Student: The target is a cyclic nucleotide-binding protein from the Erythrobacter/Porphyrobacter group: MPLDEHDRAALSSLETGPVCARDARTDIAREGENPTVIRLLISGWACRYKDLPDGRRQIVGFFLPGDFCDLNIYILSELDHSIGALTAVRFYEIQPHQFHEVIDERPHLLRALLWHEMVSAGIQREWLLSIGQRSPLERLAHLFVELYYRLKAVGLATGLGFDLPITQNHLAEANGLSLVHLNRTLQEMRREELIELSDRQLRIVDLDRLKRVAMFNNNYLHFNR

The starting nanobody, numbered sequentially, is: EVQLVESGGGLVEAGGSLRLSCVASGLSVRNHNMAWFRQVPGQEREFVSHIYAANDNTYYADSVKGRFTISRDNAKNAMYLQMNELKPDDTAVYYCAAGSLLEYPLYDPENYPFWGQGTQVTVSS

Tutor: All structures and outcomes here are computed predictions, untested by experiment.

Student: What comes of leucine 101 to isoleucine and glutamate 103 to leucine, in the binder's CDR3?

Tutor: The design is predicted to bind much more tightly and becomes the template. Ile101 keeps the backbone hydrogen bond to target Glu15 and still nestles against target Leu40, Ile42 and Tyr92. Leu103 gives up a salt bridge to target Arg8 but stays against it, perhaps suiting arginine's hydrocarbon stem. Neither replacement can take sole credit.

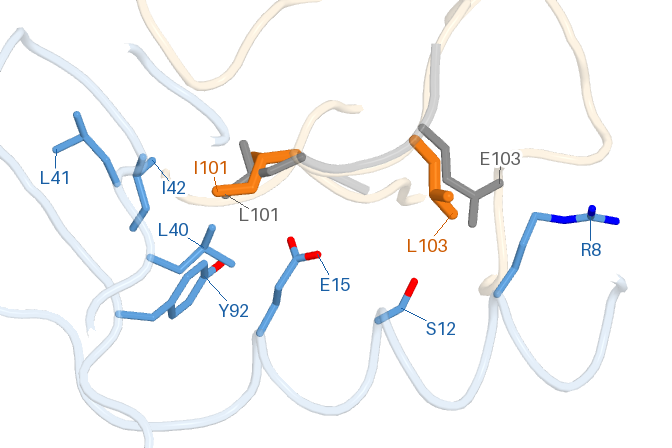
Leucine 101 to isoleucine and glutamate 103 to leucine near target Arg8 and Ile42, with old side chains gray, new ones orange and target residues blue. These views use one predicted model apiece and draw its polar contacts as dashes; the discussion ignores those that don't recur across predictions.

Student: And aspartate 108 to glutamate?

Tutor: Predicted binding is essentially unchanged, so the template stays. Neither side chain makes lasting contact with the target.

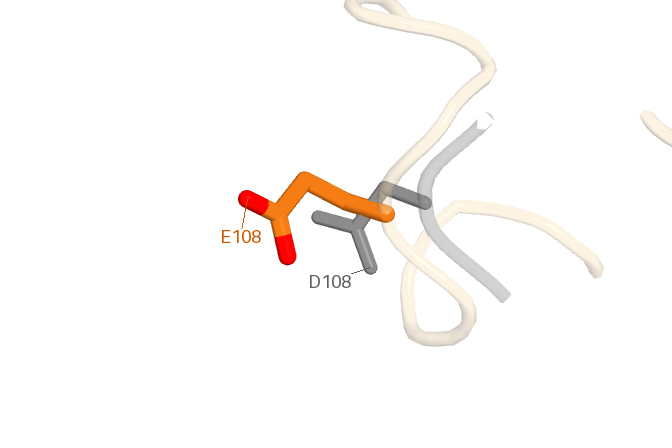
Aspartate 108 to glutamate, with no target residue close enough to draw.

Student: What about serine 100 to glutamine with isoleucine 101 to leucine?

Tutor: This is predicted to bind far more weakly. Both template residues hydrogen-bond to target Glu15, whereas the variant cannot be placed reliably. Since the starting design accommodates Leu101, I suspect the longer Gln100.

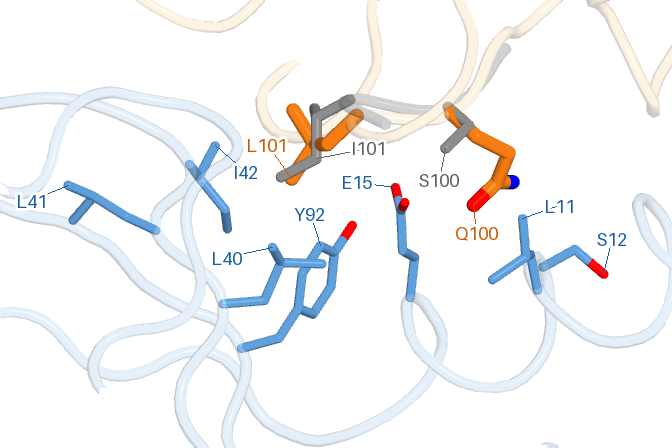
Serine 100 to glutamine and isoleucine 101 to leucine near target Glu15 and Ile42.

Student: Asparagine 31 to lysine, tyrosine 104 to phenylalanine and proline 113 to tyrosine?

Tutor: Much weaker binding is predicted, with no trustworthy arrangement. In the template, CDR1's Asn31 hydrogen-bonds to target Arg90 and Tyr92, while Tyr104 and Pro113 touch target Val154 and Ser12. Arg90 might repel lysine, but any of the three could contribute.

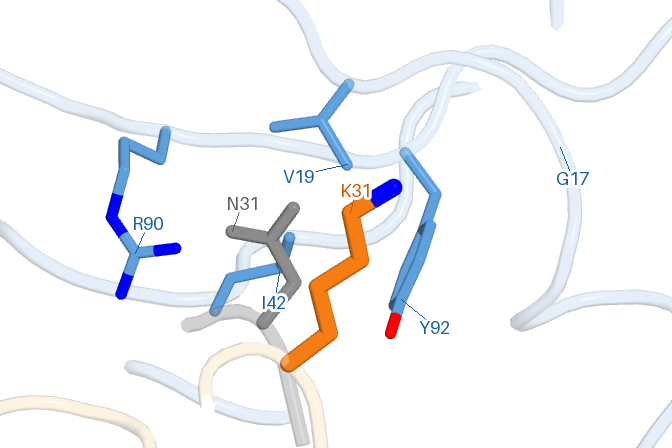
Asparagine 31 to lysine near target Arg90 and Tyr92.

Student: How does alanine 53 to glutamine fare, in CDR2?

Tutor: It is predicted to bind more weakly. Gln53 trades a backbone hydrogen bond with target Arg90 for a bond to target Ile42's backbone. Binder Asn31 and His32 also lose contacts, suggesting that the longer side chain disturbs CDR1.

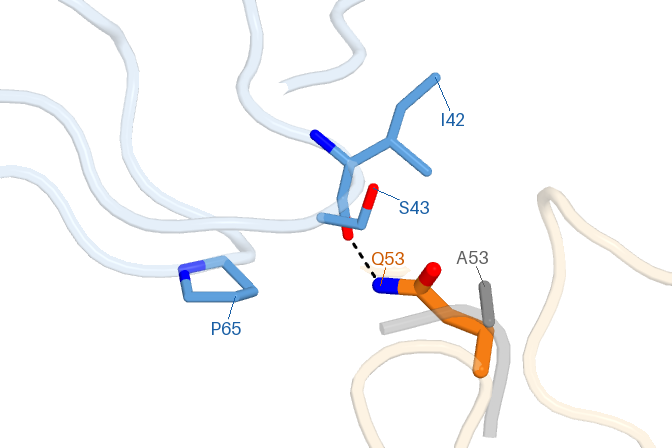
Alanine 53 to glutamine near target Ile42, Ser43 and Pro65.

Student: Arginine 30 to glutamine, asparagine 57 to alanine and tyrosine 107 to aspartate?

Tutor: Together they are predicted to bind more tightly, and all enter the template. Gln30 rests against target Arg90 as Arg30 does, but without the like charge. Relieved repulsion is plausible, though not isolated; positions 57 and 107 have no stable target contact before or after.

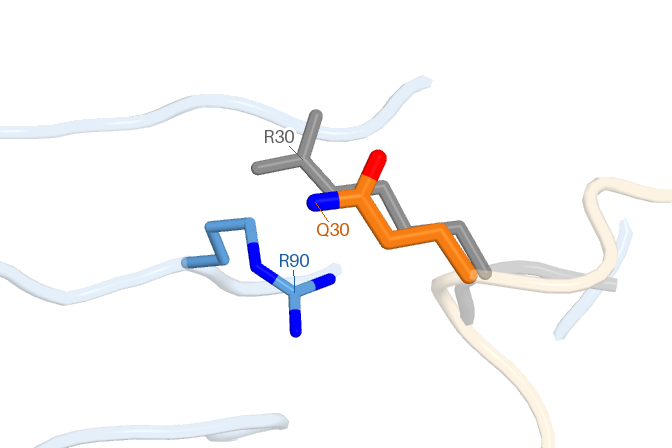
Arginine 30 to glutamine beside target Arg90.

Student: What happens with asparagine 31 to proline and tyrosine 52 to phenylalanine?

Tutor: The pair is predicted to bind much more weakly. Pro31 keeps the nonpolar contacts but loses both hydrogen bonds to target Arg90 and Tyr92. Phe52, lacking a hydroxyl, loses the bond to target Gly155's backbone. Filling the space apparently isn't enough.

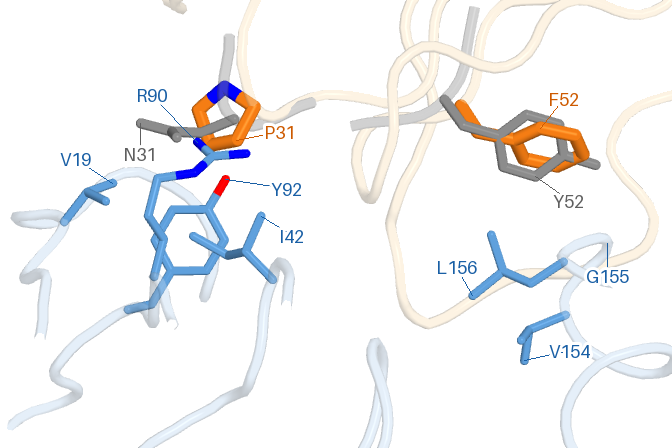
Asparagine 31 to proline and tyrosine 52 to phenylalanine near target Arg90, Tyr92 and Gly155.

Student: Asparagine 31 to glycine, leucine 102 to phenylalanine and leucine 103 to isoleucine?

Tutor: Weaker binding is predicted. Gly31 retains only the backbone bond to target Tyr92. Phe102 meets the same target residues as leucine, Leu11, Leu40 and Phe68, and Ile103 still touches target Arg8. The missing asparagine side chain is the likeliest cost.

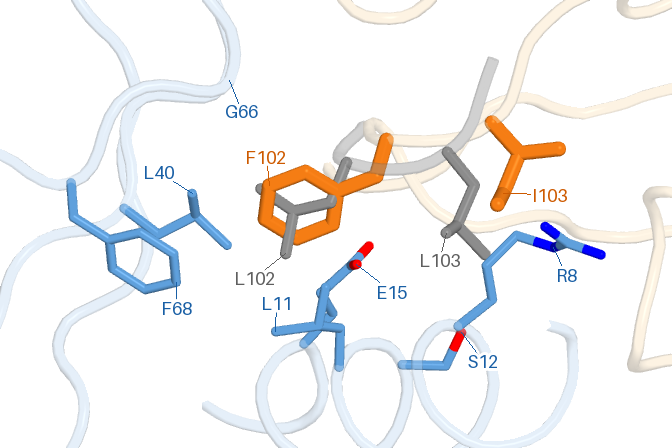
Leucine 102 to phenylalanine and leucine 103 to isoleucine near target Arg8, Leu11 and Phe68.

Student: Alanine 53 to valine with tyrosine 104 to phenylalanine?

Tutor: This is predicted to bind about as well, and the template stays. Val53 leans on target Ile42 instead of bonding to target Arg90, which gains a backbone bond from binder Gln30. Phe104 still covers target Val154, so the hydroxyl seems dispensable.

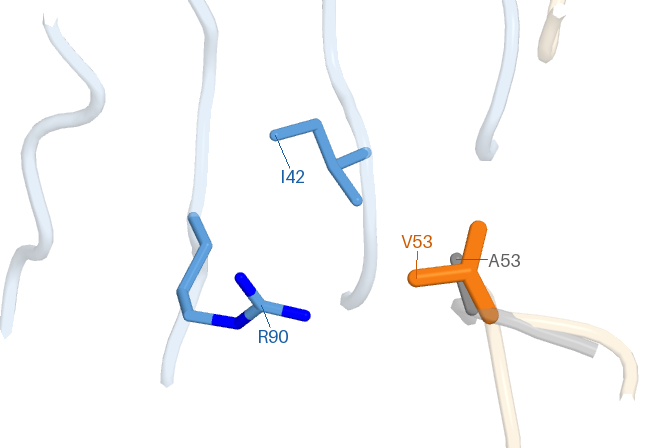
Alanine 53 to valine near target Ile42 and Arg90.

Student: And alanine 53 to glycine with tyrosine 104 to histidine?

Tutor: The prediction is far weaker binding. Gly53 loses the bond to target Arg90, and binder Asn31 and His32 shed contacts. His104 still reaches target Val154. A looser CDR2, or a more polar ring against valine, could be responsible.

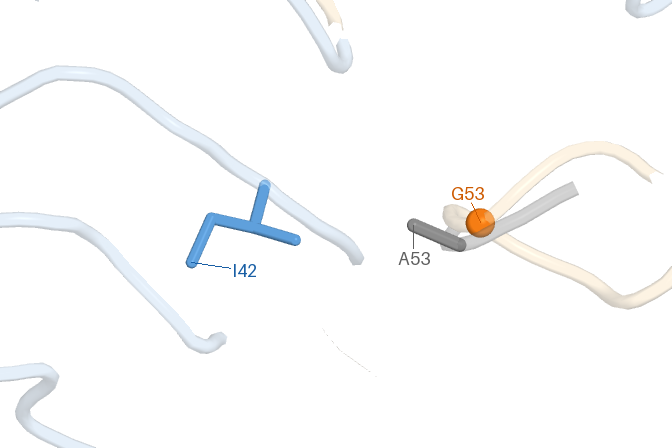
Alanine 53 to glycine near target Ile42.

Student: Asparagine 55 to histidine and leucine 103 to glutamate?

Tutor: This design is predicted to bind much more weakly, although Glu103 restores the salt bridge to target Arg8. His55 settles against target Leu156, while binder Ala54 loses that contact. An exposed salt bridge may not repay the cost of pulling water off its charges, though His55 could share the blame.

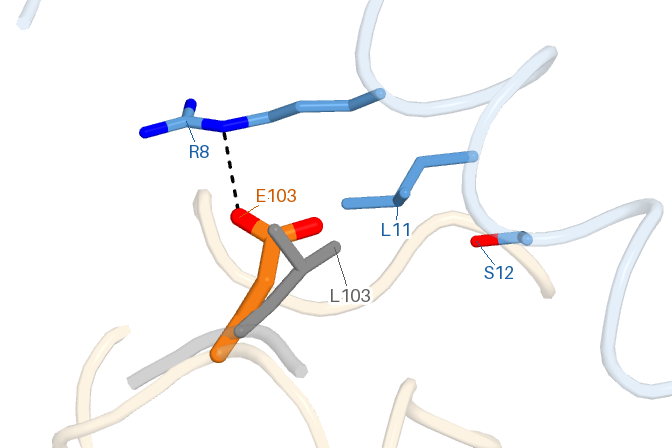
Leucine 103 to glutamate near target Arg8, Leu11 and Ser12.

Student: What about tyrosine 52 to asparagine?

Tutor: It is predicted to bind more tightly and becomes the template. Tyrosine hydrogen-bonds to the backbone of target Gly155; asparagine bonds to the backbones of both Val154 and Gly155 while still touching target Leu156. The compact amide probably fits this exposed backbone better.

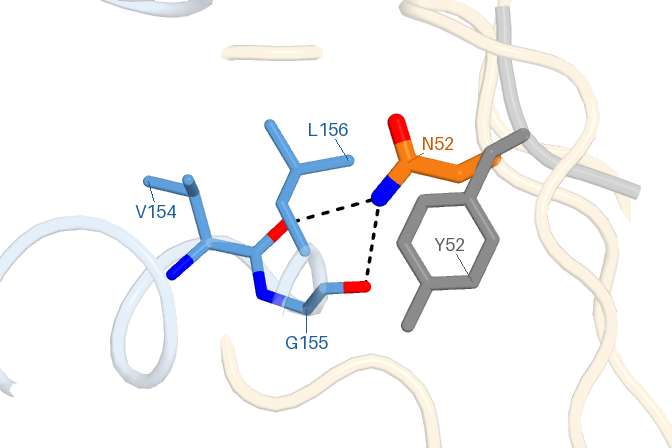
Tyrosine 52 to asparagine beside target Val154, Gly155 and Leu156.

Student: Glutamate 110 to tryptophan?

Tutor: Predicted binding hardly moves, so Glu110 stays. Tryptophan keeps the backbone bond to target Arg8 and lies against it in place of the salt bridge, apparently an even trade.

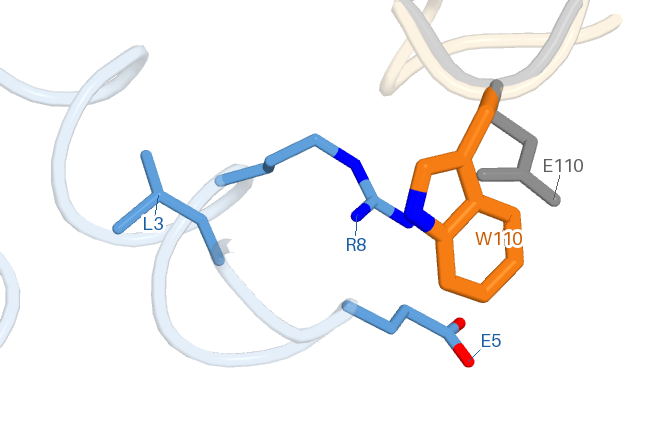
Glutamate 110 to tryptophan near target Leu3, Glu5 and Arg8.

Student: Alanine 53 to serine, tyrosine 59 to valine and tyrosine 104 to alanine?

Tutor: The combination is predicted to bind more weakly. Ser53 preserves the backbone bond to target Arg90, but Val59 loses tyrosine's bond to target Gly155, and Ala104 no longer covers target Val154. Removing either tyrosine could account for it.

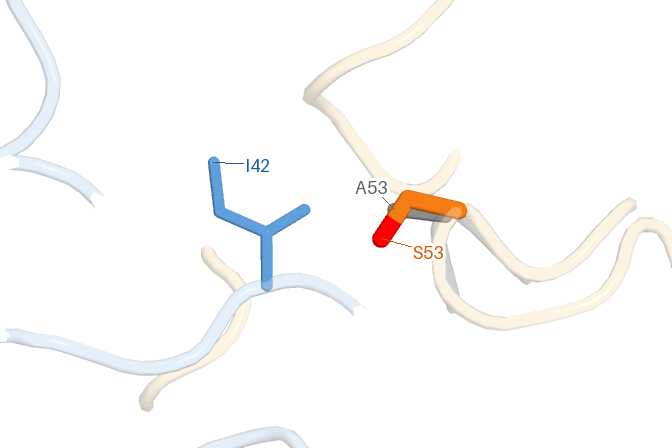
Alanine 53 to serine near target Ile42.

Student: Asparagine 55 to aspartate, leucine 103 to lysine and tyrosine 104 to phenylalanine?

Tutor: Binding is predicted to be weaker. Asp55 meets target Leu156 and Phe104 keeps target Val154, but Lys103 leaves target Arg8, and binder Glu110 loses its bonds to that arginine. Repulsion between lysine and arginine would fit.

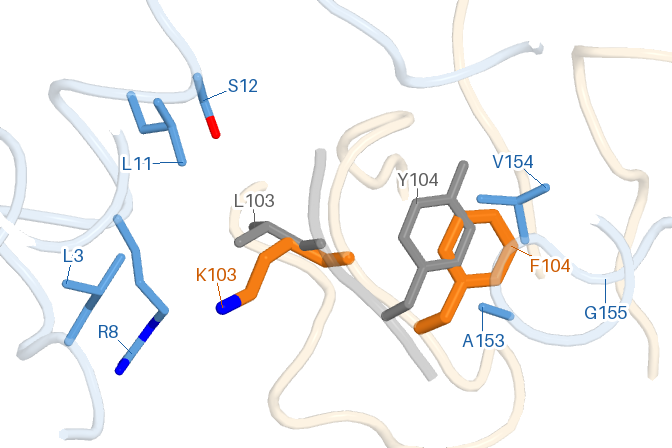
Leucine 103 to lysine and tyrosine 104 to phenylalanine near target Arg8 and Val154.

Student: Leucine 103 to aspartate with tyrosine 104 to isoleucine?

Tutor: These are predicted to bind far more weakly. Asp103 swaps leucine's nonpolar contact with target Arg8 for a salt bridge, while binder Glu110 loses its own. Ile104 touches target Ala153 as well as Val154. Charge at 103 again looks unhelpful, though the lost ring may matter too.

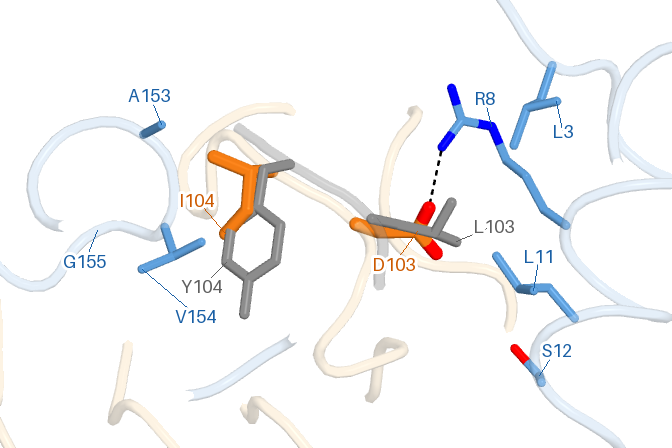
Leucine 103 to aspartate and tyrosine 104 to isoleucine near target Arg8, Ala153 and Val154.

Student: Alanine 53 to aspartate, alanine 54 to glutamate and tyrosine 59 to phenylalanine?

Tutor: Much weaker binding is predicted. Asp53 loses the bond to target Arg90, and Phe59 the bond to target Gly155. Glu54 gains one to target Gly44's backbone, but two acids may sit poorly beside the target's nonpolar Ile42, Pro65 and Leu156.

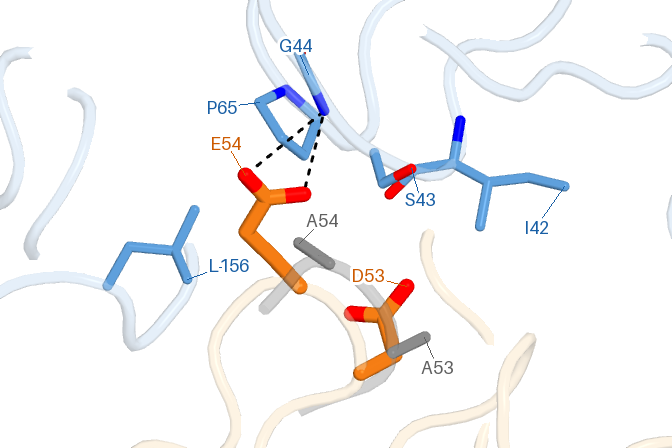
Alanine 53 to aspartate and alanine 54 to glutamate near target Ile42, Pro65 and Leu156.

Student: Which design is best overall?

Tutor: The template from round twelve, predicted to bind much more tightly than the start. It carries Gln30, Asn52, Ala57, Ile101, Leu103 and Asp107: EVQLVESGGGLVEAGGSLRLSCVASGLSVQNHNMAWFRQVPGQEREFVSHINAANDATYYADSVKGRFTISRDNAKNAMYLQMNELKPDDTAVYYCAAGSILLYPLDDPENYPFWGQGTQVTVSS

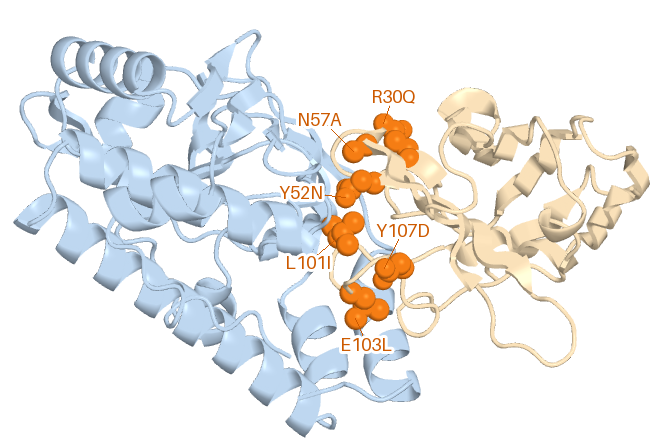
The whole final complex, target pale blue and binder pale orange, with side chains differing from the start as orange spheres.

Student: What does this target want from a binder?

Tutor: The predictions favor a nonpolar CDR3 surface: Ile101 and Leu102 on the target's patch around Leu40, Ile42 and Phe68, Leu103 along target Arg8, and tyrosine or phenylalanine at 104 over target Val154. Around it they favor hydrogen bonds: Ser100 to target Glu15, Asn31 to target Arg90 and Tyr92, and Asn52 and Tyr59 to the target backbone around Gly155. Alanine suits 53 and 54, with valine tolerated at 53.

They disfavor glutamine at 53 and, less certainly because those replacements come in groups, charge at 103, positive residues facing target Arg90, acids at 53 and 54, a longer side chain at 100, and losing Asn31.